The starting design is an 83-residue minibinder whose two helices, joined by a loop, lie along a helical stretch at the C-terminal end of its target, a bacterial transposase sequence. All structures and effects described here come from computation, not experiment.

Target sequence: MKKRFTEEQIIPILKEAEAGLPVKELCRKYNISDATFYTWRKKYGGLEVSEARRLKALEEENARLKKLLAESMLDTEALKAALNRKY

Starting design: SEEIDEEIEELKEEAEEQLDENAAEFVEMYNEIQEAKASGEASEAEIDDMRQELKAYRRQSRRIAFGYLRRIEELAALRRALQ

Here is the predicted structure of the unmutated complex.
Amino acid sequence: MKKRFTEEQIIPILKEAEAGLPVKELCRKYNISDATFYTWRKKYGGLEVSEARRLKALEEENARLKKLLAESMLDTEALKAALNRKY
Amino acid sequence: SEEIDEEIEELKEEAEEQLDENAAEFVEMYNEIQEAKASGEASEAEIDDMRQELKAYRRQSRRIAFGYLRRIEELAALRRALQ
């Protein structure tokens, strides 16, 4: 997604839909696609802003850990390949 | 000569064993972090400290592996010089 919305912006939009505003009007108002809105509702539906911030923080933390694991696995494969060259 | 070739192969085997051991330990450390996160008992600062230790372990593991490669290259260079 190229547009950057924060949890503080997303949750109130979802609550407007819960209050009865049509999804098409909300998408036009905030210049987002239907797909973007339904992605937000799936991820953030029923959450308060504080819960959404914690979720985002946990996701970012997990992404950094997964990157380290991937880098370690690549290190191992590259070093094994170097060891197996004919000297 | 044949003796240098044998030493090179012994170092390759030792290095690969060390790489496998380091990779296994890395995964164990990674899993400990994930378990600490899942428990809910560890603070964000504690998780970050554990992540930094994992990064440091990766750096140390790389240094060890490059040490083996350097030793092997030195033996290969000696072999060429004796030819």

Residues belong to the binder unless marked as the target's. On helix 1, F26, Y30 and I33 cover a hydrophobic strip formed by target L65, L68 and L69, while D20 pairs with target K80. On helix 2, R58 and R62 form salt bridges with target D75, and A65, F66 and L69 cover target L79, A82 and L83. Both helices meet the target's terminal Y87. Each trial is compared with the parent sequence, the best design up to that point.

## Trial 1

R51N+I72F+E73D is predicted to weaken binding greatly. In the parent sequence, R51 lies against target R64 and L65, I72 and E73 touch target Y87, and E73 pairs with target R85. The variant cannot be placed reliably on the target, so its contacts offer no explanation.

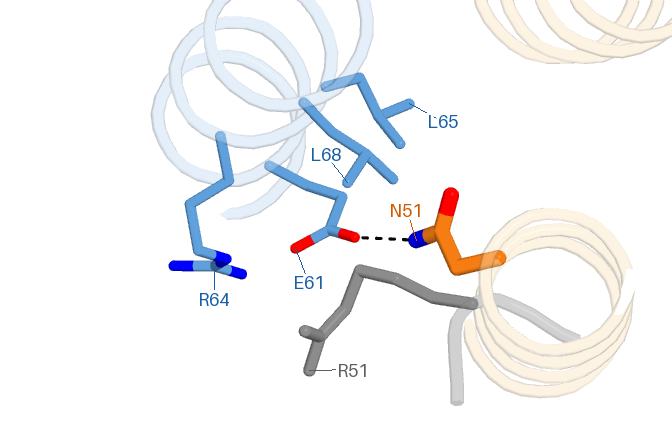
R51N beside target E61, R64, L65 and L68, with the old side chain gray, the new one orange and target residues blue. The close-ups each come from a single predicted structure, whose polar contacts are dashed; the text goes by what most predictions agree on, which may be fewer bonds.

## Trial 2

For E16D+K37I, the computed consequence is a gain in binding. On helix 1, the shorter D16 forms a salt bridge with target K80, which E16 only grazed. I37 gives up most of the lysine's contact with target L65, while the A42 backbone gains a hydrogen bond to target R54. Either mutation may be responsible, and both enter the parent sequence.

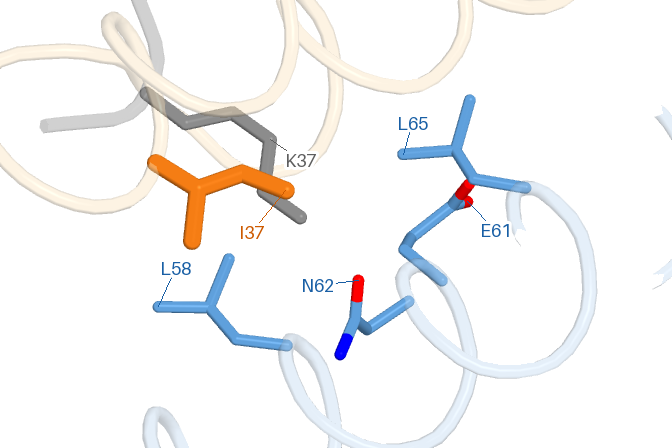
K37I beside target L58, E61, N62 and L65.

## Trial 3

If R51W+L69I+R79N is made, binding is likely to be much poorer. These helix 2 positions span the interface: R51 now pairs with target E61, L69 rests on target A82 and L83, and R79 hydrogen-bonds to the backbone of target Y87. No dependable model of the new complex emerges, leaving the cause open.

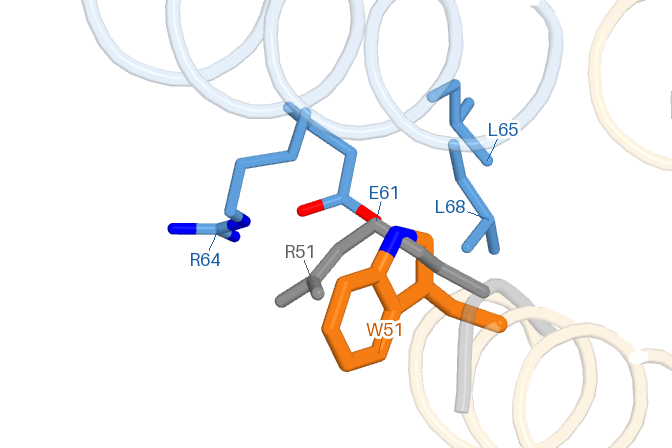
R51W beside target E61, R64, L65 and L68.

## Trial 4

In the L69S+E73L variant, modelled binding is far weaker than in the parent sequence. The small, polar S69 loses target A82 and scarcely reaches target L83. L73 still touches target Y87 but cannot pair with target R85. Lost hydrophobic packing at position 69 is a plausible cause, though it is not isolated.

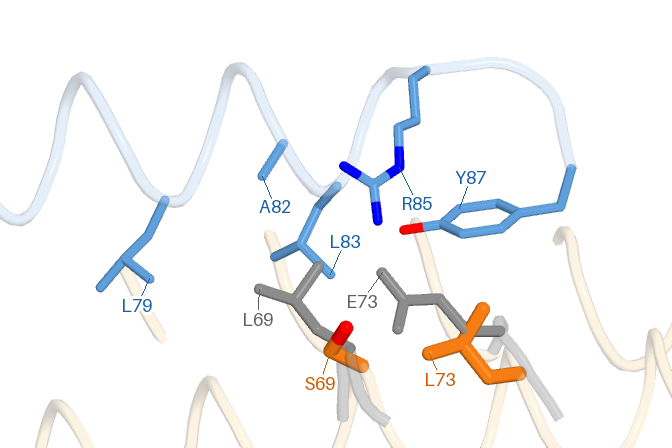
L69S+E73L beside target L79, A82, L83, R85 and Y87.

## Trial 5

D20W+D48R weakens predicted binding. W20 finds no stable contact, and target K80 loses its salt bridges to both D20 and D16. On helix 2, R48 replaces an acid near target E61 with a basic side chain resting against it. That exchange looks favorable, so suspicion falls on the tryptophan.

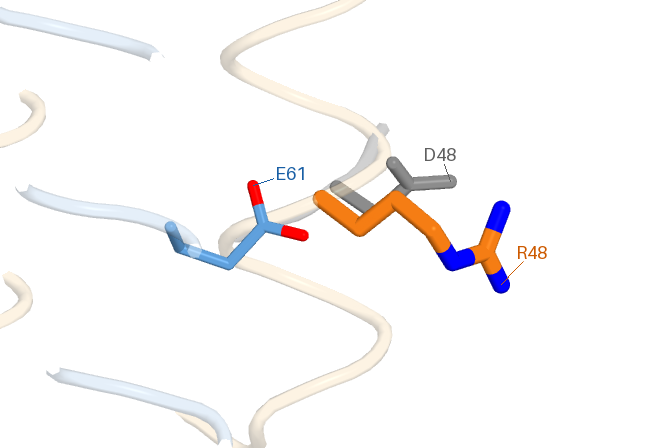
D48R beside target E61.

## Trial 6

For R58P+R62K+I72V, the predicted result is a large loss of binding. In the parent sequence, both arginines pair with target D75, R58 also pairs with target E71, and I72 touches target Y87. The variant's placement is uncertain. Proline lacks a backbone amide hydrogen and may disrupt helix 2, although the other mutations could contribute.

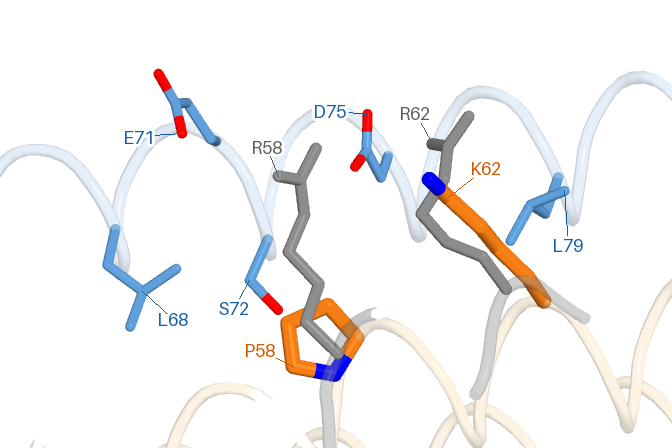
R58P+R62K beside target L68, E71, S72, D75 and L79.

## Trial 7

If E41D+R51A+R79A is made, binding is expected to be comparable. A51 gives up the salt bridge to target E61 but also removes a positive charge near target R64, and these effects may offset each other. A79 loses the hydrogen bond to target Y87, while loop position 41 has little contact before or after. Neither arginine appears essential, but the parent sequence is retained.

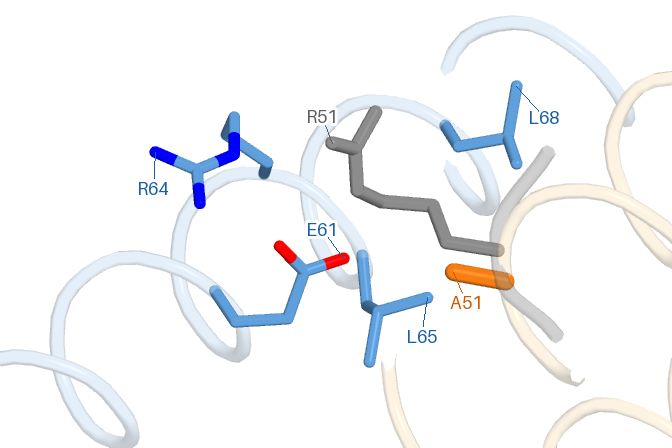
R51A beside target E61, R64, L65 and L68.

## Trial 8

In the I37Y+A42Y+R79M variant, computed binding is weaker. Y37 reaches target A57, L58 and E61 and adds hydrogen bonds. However, positions 42 and 79 lose their hydrogen bonds to target R54 and Y87, and E44 and I47 lose their packing. The bulky ring at 37 may gain its contacts by displacing its neighbors.

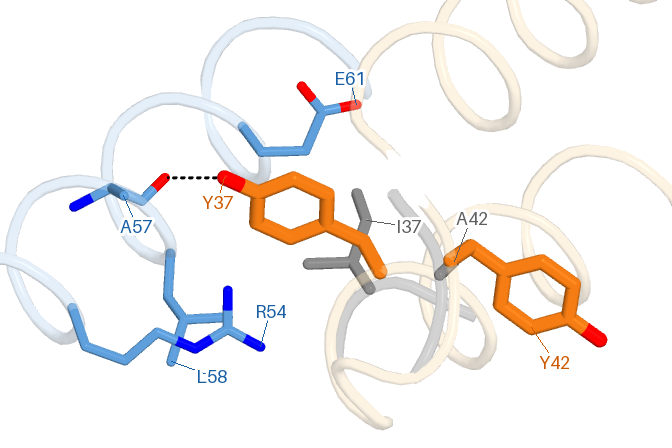
I37Y+A42Y beside target R54, A57, L58 and E61, with the old binder superimposed on the new pose.

## Trial 9

D20S+A65Q leaves predicted binding essentially unchanged, and neither mutation is kept. Q65 touches target L79 as the alanine did, F66 loses that contact, and L19 gains target T76. The salt bridges to target K80 disappear again, suggesting that their loss alone does not explain trial 5.

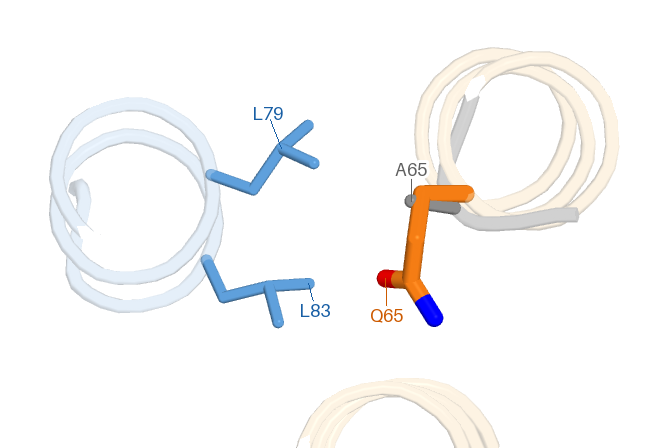
A65Q beside target L79 and L83.

## Trial 10

K12L+D16T+I33P brings a large computed loss of binding. L12 touches target L83 in place of target Y87 and loses the hydrogen bond to the backbone of target R85. T16 releases target K80, and P33 only brushes target L65. Distortion of helix 1 by proline is one reasonable explanation.

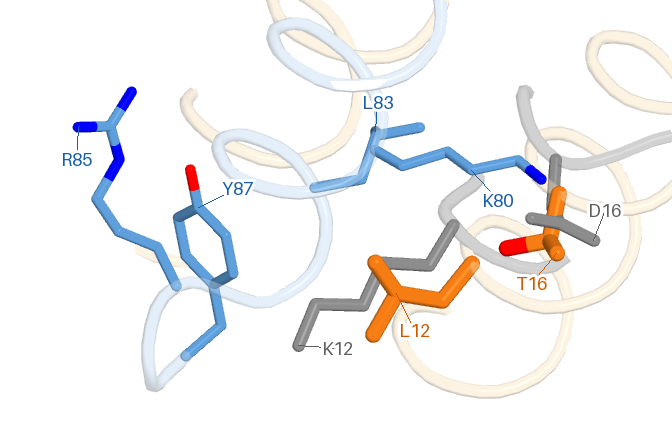
K12L+D16T beside target K80, L83, R85 and Y87.

## Trial 11

With K12H+R62K, binding is expected to be much poorer. H12 leaves target R85 and Y87 for hydrogen bonds with target L83 and N84. K62 stays against target D75 but no longer forms the salt bridge. Arginine's broad guanidinium group may suit this carboxylate better than lysine's amine, although H12 may share responsibility.

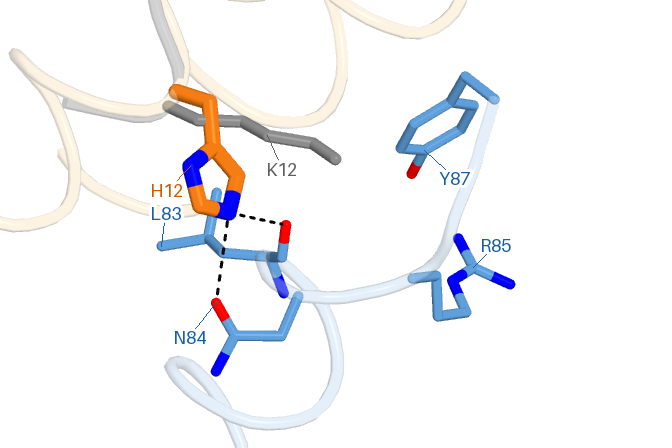
K12H beside target L83, N84, R85 and Y87.

## Trial 12

In the D16E+Y30I+R51L variant, predicted binding is far weaker. E16 and L51 lose the salt bridges to target K80 and E61, while I30 keeps target L65 but no longer reaches target L69. Since both bridges have been lost elsewhere without net cost, the missing aromatic ring is the leading suspect.

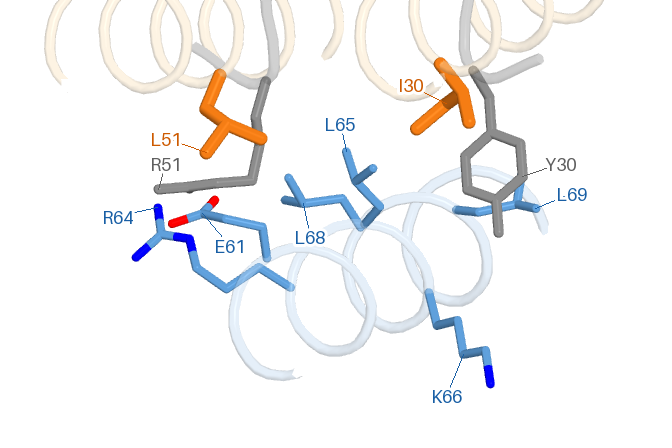
Y30I+R51L beside target E61, R64, L65, K66, L68 and L69.

## Trial 13

K12R+D16L leaves modelled binding about the same, so the parent sequence stands. R12 hydrogen-bonds to the backbone of target L83 and R85, and L16 trades a salt bridge for packing against target K80 and L83. Elsewhere, E44 gains a bridge to target R54 as E73 loses its bridge to target R85. These exchanges may balance.

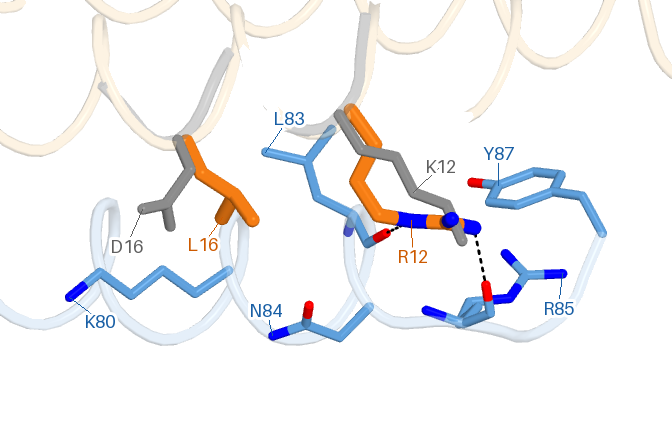
K12R+D16L beside target K80, L83, N84, R85 and Y87.

## Trial 14

For K12Q+D48R+R58H, the predicted consequence is a gain in binding. Q12 hydrogen-bonds to the backbone of target L83 and R85, and R48 removes the like-charge pairing with target E61. H58 replaces the salt bridges to target E71 and D75 with packing against target S72 and D75 and a hydrogen bond to the latter. The three mutations cannot be credited separately, and all are carried forward.

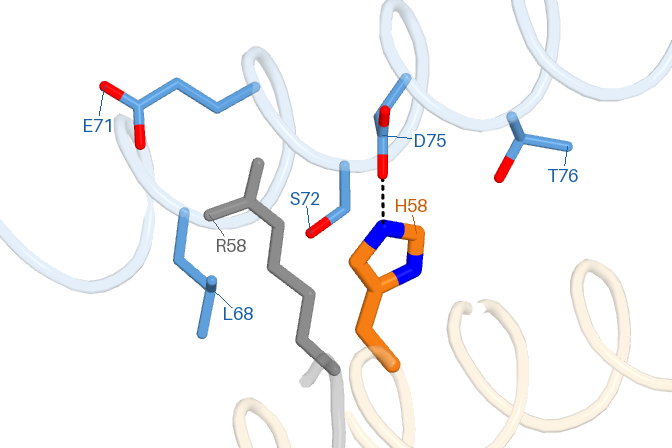
R58H beside target L68, E71, S72, D75 and T76.

## Trial 15

If D16L+A42Y+E44V is made, binding is expected to be better. L16 exchanges polar bonds for packing against target K80, L83 and N84, and Y42 preserves the loop's backbone hydrogen bond to target R54. V44 removes another acid near target E61 and covers target A57 and L58. Added hydrophobic contact and reduced repulsion may both help, and all three mutations join the parent sequence.

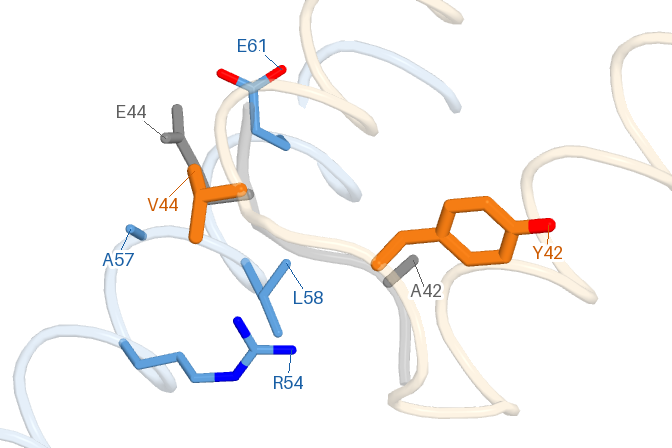
A42Y+E44V beside target R54, A57, L58 and E61.

## Trial 16

In the D20W+A76Y variant, computed binding is weaker than in the parent sequence. W20 again forfeits the salt bridge to target K80 without a replacement. Y76 touches target Y87, but I8 and I72 no longer do, suggesting that the larger ring crowds them out.

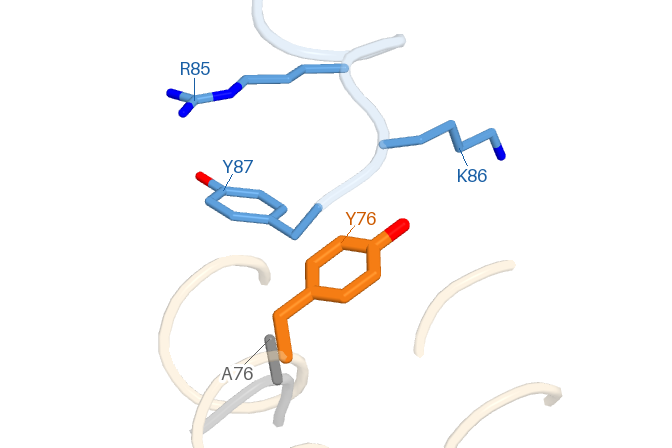
A76Y beside target R85, K86 and Y87.

## The final design

The best design comes from trial 15. It carries K12Q+E16L+K37I+A42Y+E44V+D48R+R58H and is predicted to bind far better than the start, with a confidently modelled interface.

Final sequence: SEEIDEEIEELQEEALEQLDENAAEFVEMYNEIQEAIASGEYSVAEIRDMRQELKAYHRQSRRIAFGYLRRIEELAALRRALQ

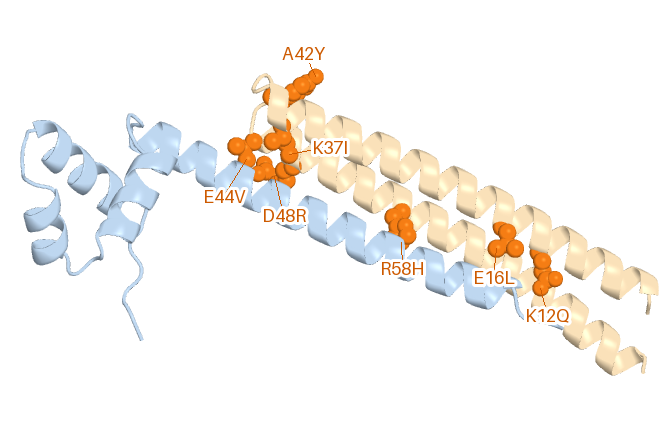
The final complex, with the target pale blue, the binder pale orange and side chains that differ from the start as orange spheres.

## What the target wants

The predictions favor hydrophobic coverage along the target helix: aromatic F26 and Y30 over target L65, L68 and L69, and L16, L19, F66 and L69 around target L79 to L83. Polar contacts complete the interface, with H58 and R62 at target D75 and a hydrogen-bond donor such as Q12 reaching the backbone of target R85. Near target E61, they favor nonpolar V44 and basic R48 over acids. R51 and R79 appear replaceable by alanine.

The predictions discourage proline within either helix, tryptophan at 20, lysine at 62, smaller side chains at 30 and 69, and tyrosine at 37 or 76. Because every trial combines mutations, each of these single-position preferences remains an inference.